# Nanobody substitutions against a bacterial MoaD family protein

The surface this nanobody covers on its target, a bacterial MoaD family protein, is a patch of strands with hydrophobic side chains, bordered by charged residues, loops and helices.

Target sequence: MTVKYFGDIRPLVGGRKAEEWRQPEPEVRSLLKALGKRHPALENRLWEGDQLSSTMIILVNGRSIDFLNGIKTSLQPDDLVDVFPVEAGG

Starting nanobody: QVQLVESGGGLVRPGGSLRLSCAASGSSSIFNLMGWYRQAPGKQRELVARIDDEGDTDYADSVKGRFTISRDNAKNAVYLQMNSLKPEDTAVYYCNAILIRYGVDDYWGQGTQVTVSS

In silico complex, binder last:
């Protein structure tokens, strides 16, 4: 699957705009946990305790996970996952 | 009221070309993502192509090298050039636009039919 990074998230992942994720991740939650392990600077931005931070927007194939199953949203190997900050554009 | 209006669909023979256009009205905002999805009868809607506000693109593997997406921010529009069309490209094509501020605003067009048949 492909992970895309936007706005002020990019410095937290080494300036990357995108990353190919080859490991199987069954849910958004497991993907985000794995991203935080690979990119330690991103970890504190992703999580507020056990919940996804309210400053983060996650899209799966163009749909916000808030309109799906949240961090329990299922993932497929060819999915496109977008990581946006809440105040990303203006 | 944001409205997305698609145009450019139609009937074409295999190997032909079509150009889809989608214009957004009711907003002057630059959308974070604009793109095209398609749905064939009995199938799920799938991403065809999308383009972000910096011009970076994503394509489905099945259309890479044949389809090209572009956008015109001044016109608040997105275009899909479809070349080397195949019968399996037959579907209703939907324009999509996403605006991210303090949340996510997700807009869809009504769809335009593309039919590729000999």
């Amino acid at each position: 699957m492909t992970v895309k990074y936007f706005g002020d998230i990019r410095p937290l992942v080494g300036g990357r705009k995108a990353e190919e994720w080859r490991q199987p991740e069954p849910e958004v939650r497991s993907l985000l946990k794995a991203l935080g392990k690979r990119h330690p600077a991103l970890e504190n931005r992703l999580w507020e305790g056990d919940q996804l931070s309210s400053t983060m927007i996650i899209l799966v194939n163009g749909r916000s996970i808030d309109f799906l199953n949240g961090i329990k949203t299922s993932l497929q190997p060819d999915d496109l996952v977008d990581v946006f900050p809440v105040e990303a554009g203006g | 009221q944001v409205q997305l209006v698609e145009s450019g669909g139609g009937l074409v023979r295999p190997g032909g070309s079509l150009r889809l256009s989608c214009a957004a009205s009711g907003s002057s905002s630059i959308f974070n993502l604009m793109g095209w999805y398609r749905q064939a009868p009995g199938k799920q809607r799938e991403l065809v192509a999308r383009i972000d506000d910096e011009g970076d693109t994503d394509y489905a593997d099945s259309v890479k090298g044949r389809f090209t997406i572009s956008r015109d921010n001044a016109k608040n529009a997105v275009y899909l050039q479809m070349n080397s069309l195949k019968p399996e490209d037959t579907a209703v094509y939907y324009c999509n636009a996403i605006l991210i501020r303090y949340g996510v605003d997700d807009y869809w067009g009504q769809g335009t039919q593309v039919t590729v048949s000999s």

Every structure and binding outcome here is a computer prediction rather than a measurement. Numbering runs sequentially along each chain, not by an antibody scheme, and CDR1 to CDR3 are the binder's recognition loops. Each variant makes binder substitutions in the parent sequence, the best design so far, and these carry forward only if it improves on that parent.

## D52G/I98V

Q: How does D52G/I98V change predicted affinity for the target?

A: It lowers it sharply. In the parent, D52 in CDR2 rests against target F6, and I98 in CDR3 against target G62. Both substitutions shorten a contacting side chain, which may leave gaps, and the variant has no reliable placement on the target.

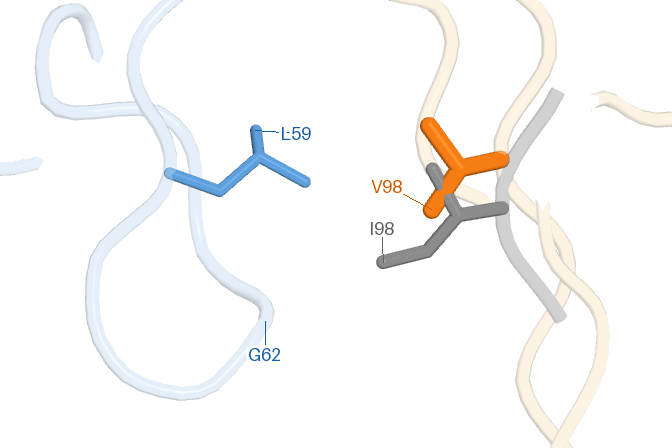
I98V near target L59 and G62, with the old side chain gray, the new one orange and target residues blue. Each close-up shows one of several predicted models, with close polar atoms joined by dashes; the description keeps to bonds found in a majority of the models.

## L33V/G103A

Q: Does L33V/G103A leave predicted affinity intact?

A: No, it drops steeply, and the binding mode becomes uncertain. L33 in CDR1 lies against the rings of target F6 and F84, while G103 in CDR3 only grazes target I57. The shorter valine may fail to reach both rings.

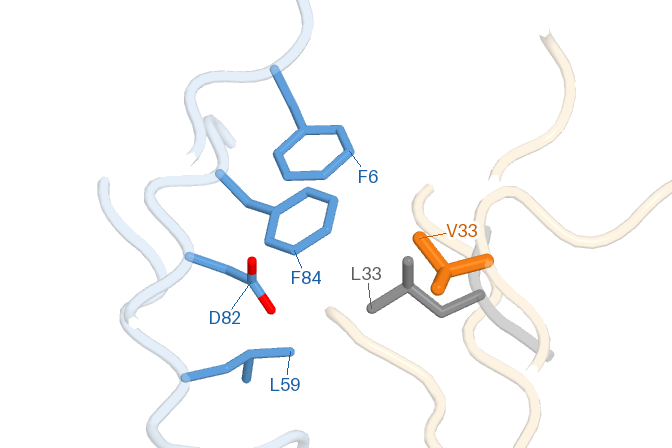
L33V beside target F6, L59, D82 and F84.

## Y102F/V104D

Q: Any predicted binding penalty from Y102F/V104D?

A: Yes, a heavy one, with no dependable complex. In CDR3, Y102 merely brushes target V86 and E87, but V104 sits against target I57, L59 and S64. Putting a charge on that largely hydrophobic patch is plausibly costlier than removing tyrosine's hydroxyl.

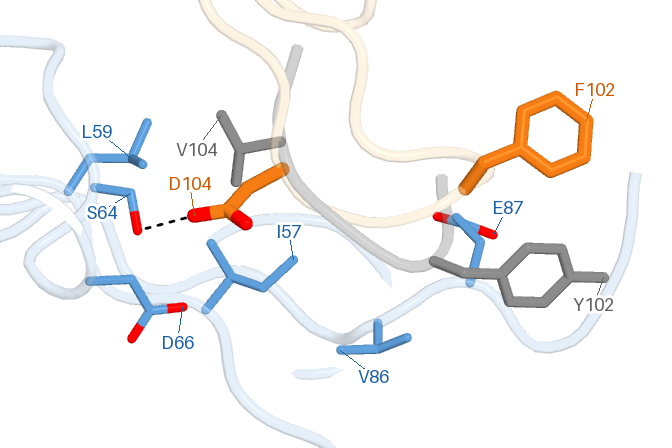
Y102F/V104D with target I57, L59, S64, V86 and E87.

## D56N/V104P

Q: Does D56N/V104P weaken or strengthen the modelled grip?

A: It weakens it greatly, leaving the placement unresolved. D56 in CDR2 forms a salt bridge with target K17, which neutral asparagine cannot keep. Proline at 104 also constrains the backbone beside target I57 and L59, so either change could be responsible.

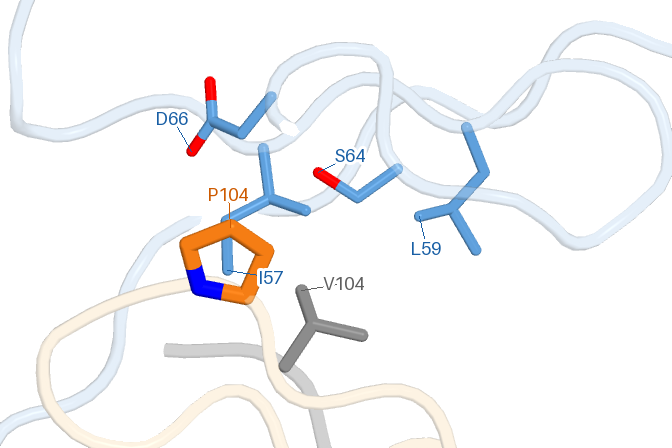
V104P near target I57, L59, S64 and D66.

## D52N/Y102L

Q: What does D52N/Y102L do to computed affinity?

A: It cuts it severely, and no clear binding mode emerges. Asparagine is about the size of the aspartate touching target F6, and Y102 has little contact to lose. The contacts do not explain this result.

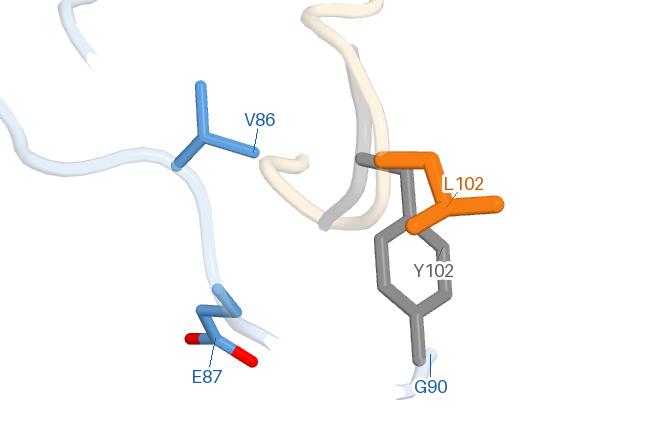
Y102L near target V86, E87 and G90.

## L33S/Y102F

Q: Is predicted affinity preserved with L33S/Y102F?

A: No, it falls a long way, and the complex is ill defined. Small, polar serine is a poor substitute for leucine against target F6 and F84. That seems a likelier cause than the mild change at 102, though Y102F is never tested alone.

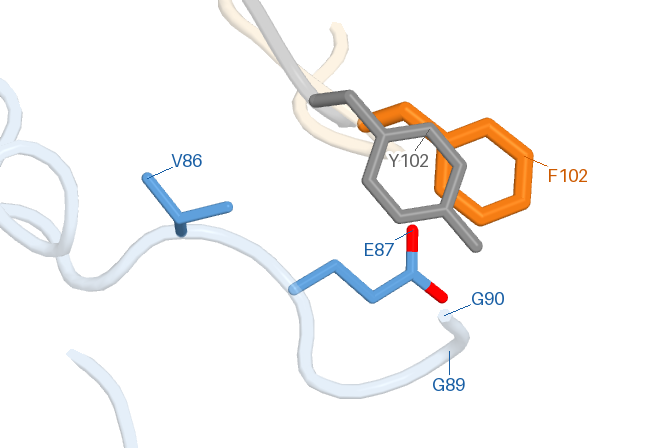
Y102F near target V86, E87, G89 and G90.

## L33A/G103Y

Q: Is there an expected binding cost to L33A/G103Y?

A: Yes, a clear one, again without a trustworthy placement. Alanine strips away most of the side chain facing target F6 and F84, while tyrosine adds bulk near target I57. All three variants that shrink L33 fare worse, suggesting that its reach matters.

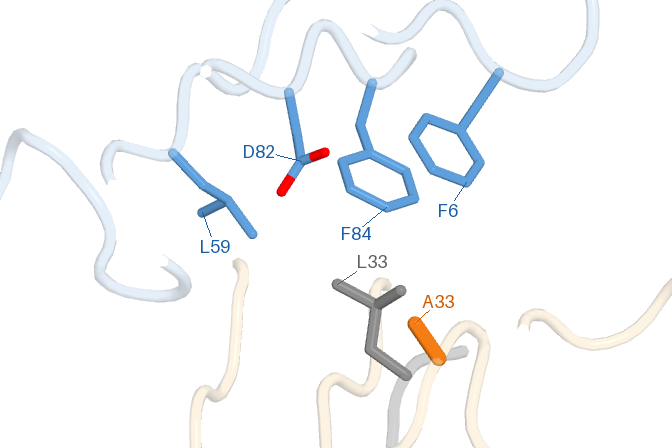
L33A beside target F6, L59, D82 and F84.

## R101G/D106Y

Q: Would R101G/D106Y loosen or tighten the predicted hold?

A: It tightens it, and this variant becomes the parent sequence. In CDR3, R101 only skims target V86 and E87, whereas G101 makes a backbone-to-backbone hydrogen bond with E87. Position 106 trades a salt bridge with target R63 for hydrogen bonds to the backbone of target G62 and S64, plus ring contact with target F67. Binder Y102 also settles against target V86 and A88. Glycine may let the loop lie closer, but either substitution could drive the gain.

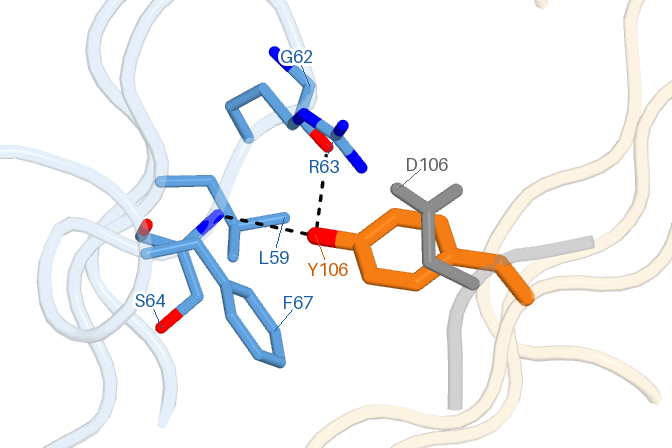
D106Y with target G62, R63, S64 and F67.

## R50E/Y106L

Q: How does R50E/Y106L affect modelled affinity?

A: It reduces it drastically, with no credible placement. R50 in CDR2 forms a salt bridge with target D82, despite lying near the positive target K4. Glutamate would probably repel D82, and leucine lacks the hydroxyl that Y106 can offer the target backbone.

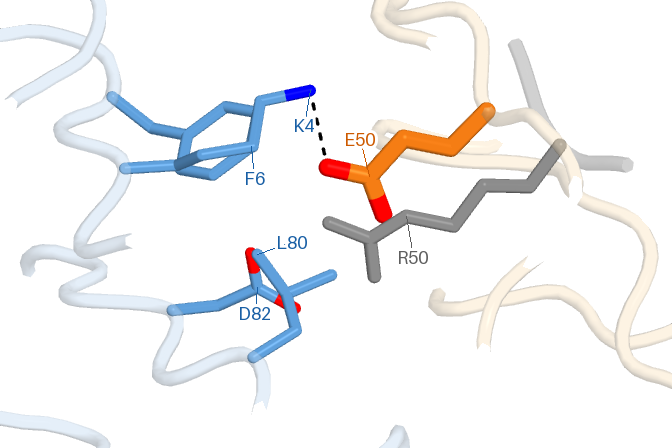
R50E among target K4, F6, L80 and D82.

## D56S/Y106R

Q: Does expected affinity hold up under D56S/Y106R?

A: No, it plunges, and the binder's position is uncertain. Serine gives up the charge pairing with target K17. Arginine removes the ring against target F67 and brings a positive charge near target R63, a plausible second cost.

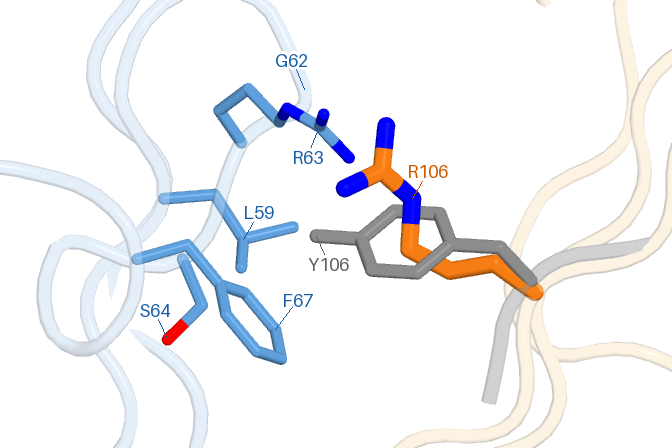
Y106R, laid onto the parent's pose, near target G62, R63, S64 and F67.

## D58Y/L99P

Q: Does D58Y/L99P carry a predicted binding penalty?

A: Yes, a large one, with no settled binding mode. D58 in CDR2 touches target L80 and pairs with target K4, a salt bridge that tyrosine cannot make. L99 has no lasting target contact, but proline there could distort CDR3, so the loss cannot be pinned on position 58.

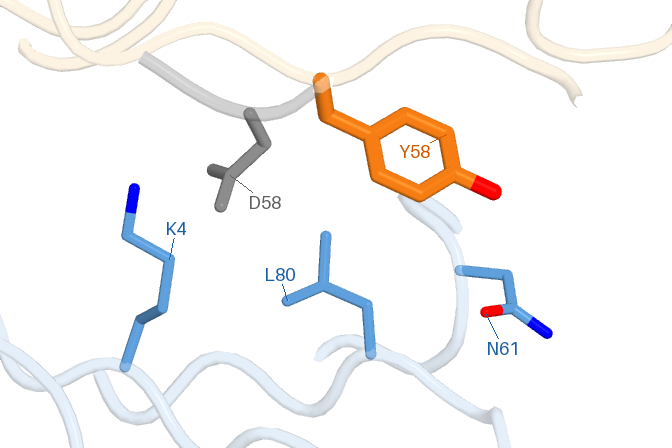
D58Y near target K4, N61 and L80.

## G101Q/Y102D

Q: Is the computed grip weaker or stronger with G101Q/Y102D?

A: It is weaker. Q101 keeps the backbone hydrogen bond to target E87, so that bond does not require glycine, and binder Y37 gains one to the backbone of target N61. However, D102 loses tyrosine's contact with target V86 and A88 and only grazes V86 and E87. A negative charge probably suits this spot poorly.

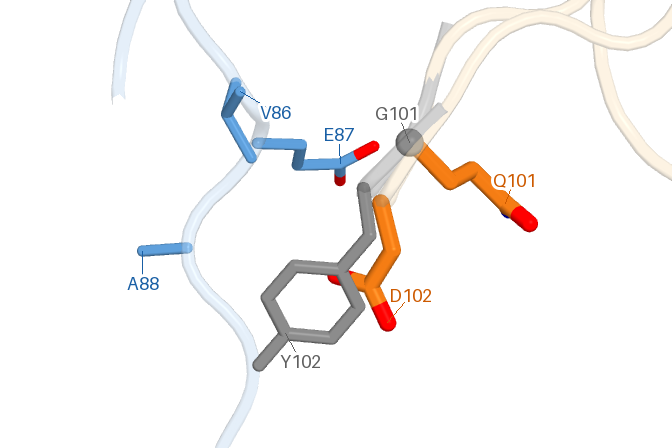
G101Q/Y102D alongside target V86, E87 and A88.

## S29L/Y102M

Q: Which way does S29L/Y102M move predicted affinity?

A: It raises it, and both substitutions join the parent sequence. M102 keeps the contacts with target V86 and A88 and adds a backbone hydrogen bond with target E87, perhaps because flexible methionine lets the chains approach. Position 29 in CDR1 has no lasting target contact before or after, though an indirect contribution is possible.

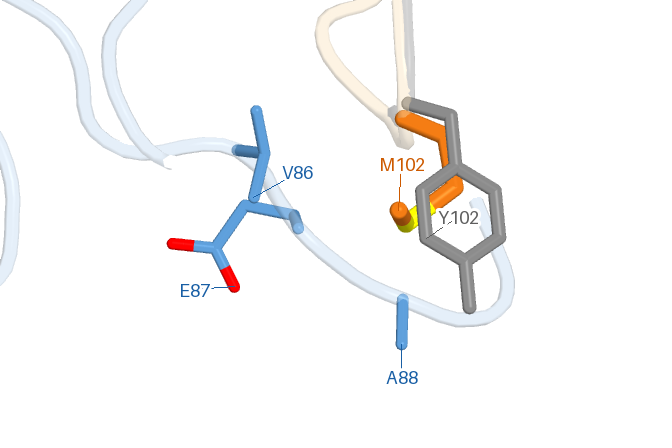
Y102M alongside target V86, E87 and A88.

## D56P/L99V

Q: Does D56P/L99V leave modelled affinity intact?

A: No, it drops sharply, and the placement is unreliable. Proline removes the salt bridge to target K17 and stiffens CDR2, while valine shortens a residue with no lasting target contact. All three variants that remove D56's charge do badly, although each carries a second change.

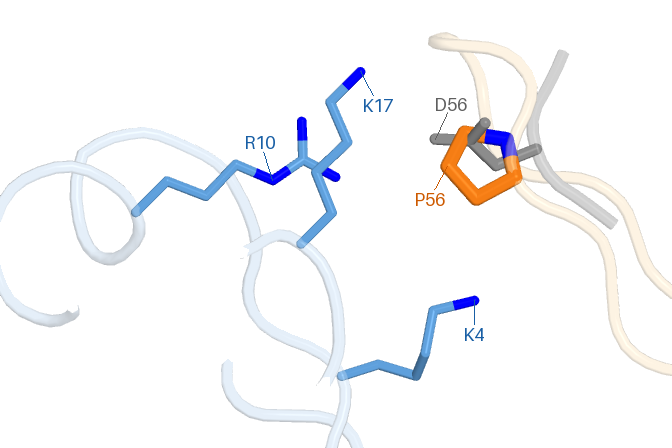
D56P near target K4, R10 and K17.

## V104F/Y106L

Q: Any expected binding penalty from V104F/Y106L?

A: Yes, a severe one, and the binder shifts on the target. V104 touches target I57 in this parent; F104 also reaches target L59, F84 and V86, with a backbone hydrogen bond to V86. Binder Y37, I98 and I100 gain contacts too. But L106 only brushes target G62, losing tyrosine's hydrogen bonds and contact with target F67. Binder N32 and L33 leave target F84, and binder R50 leaves target L80. The new contacts apparently cannot replace those lost.

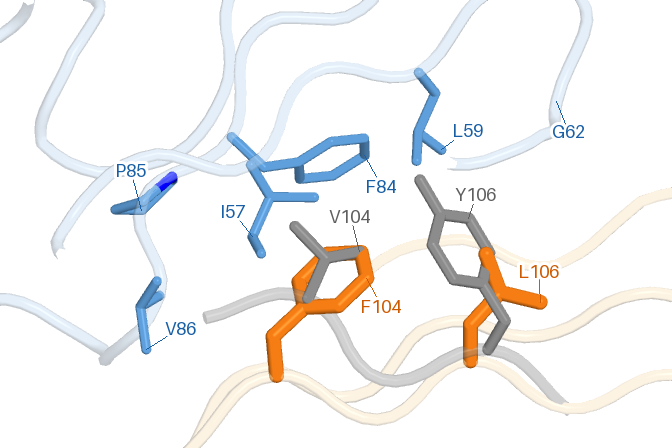
V104F/Y106L, with the old binder laid onto the new pose, near target I57, L59, G62, F84 and V86.

## L99I/G103A

Q: Does L99I/G103A weaken or strengthen the predicted grip?

A: Neither: it is essentially unchanged, so the parent stays. I99 still has no lasting target contact, and A103 grazes target I57 as glycine does. Binder N32 loses contact with target F84, and binder E54 its salt bridge with target K17, at little apparent cost. Tolerance of G103A here hints that L33V caused the earlier loss, though the parents differ.

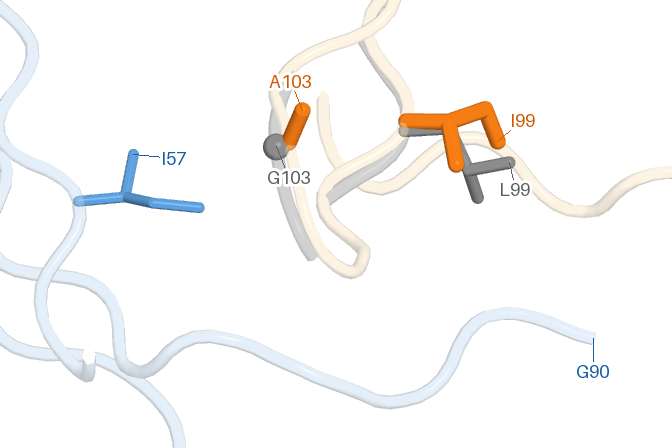
L99I/G103A with target I57 and G90.

## I30G/D58F

Q: How does I30G/D58F change computed affinity?

A: It increases it, and both substitutions are kept. F58 gives up the salt bridge with target K4 but lies against target T2 and L80. Binder L47 now touches target N61 and the backbone of binder T57 hydrogen-bonds to K4, while binder R50 leaves L80. Position 30 in CDR1 makes no lasting target contact either way. A ring seems to suit position 58, which casts suspicion on the proline in D58Y/L99P, although neither ring is tested alone.

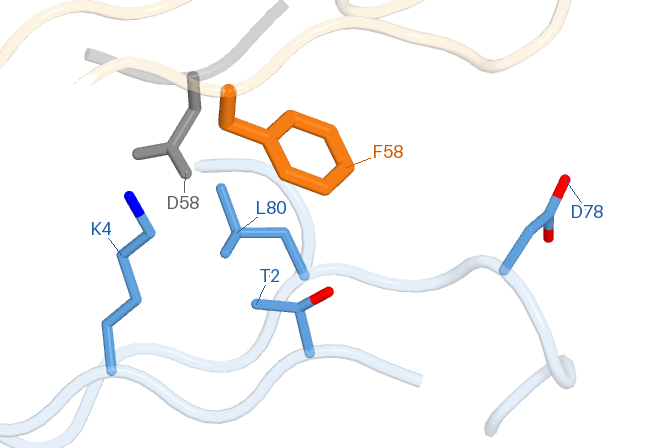
D58F near target T2, K4, D78 and L80.

## What this target wants from a binder

The best design carries S29L/I30G/D58F/R101G/Y102M/D106Y. It is predicted to bind far better than the start, with a confidently modelled interface.

Final nanobody: QVQLVESGGGLVRPGGSLRLSCAASGSSLGFNLMGWYRQAPGKQRELVARIDDEGDTFYADSVKGRFTISRDNAKNAVYLQMNSLKPEDTAVYYCNAILIGMGVDYYWGQGTQVTVSS

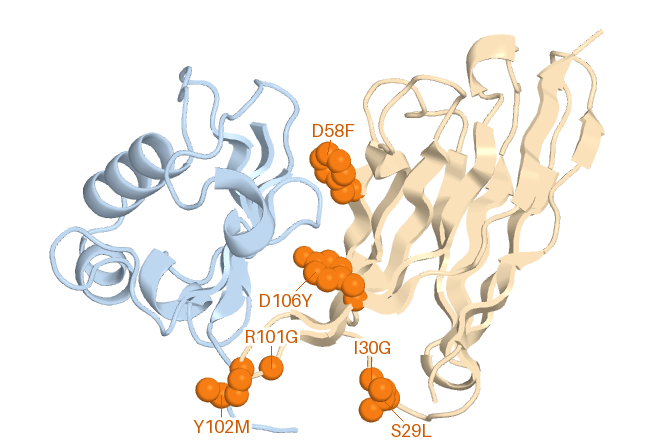
The final complex, with the target pale blue, the binder pale orange and side chains that differ from the start as orange spheres.

Because substitutions come in pairs, preferences at single positions are inferences. The predictions favor a hydrophobic center: binder L33 against target F6 and F84, binder I100 against target I57 and F84, and a compact V104 against target I57 and L59. Around it, they favor tyrosine at 106 for the backbone of target G62 and S64 and the ring of F67, and phenylalanine at 58 for target T2 and L80. Glycine at 101 and methionine at 102 suit the target's V86 to A88 loop, with backbone hydrogen bonds to E87.

The predictions also favor keeping binder R50 opposite target D82, and the acidic E54 and D56 near target R10 and K17. They disfavor shrinking L33, replacing D52 or Y106, putting aspartate at 102 or 104, placing a bulky ring at 104, and introducing proline at 56, 99 or 104.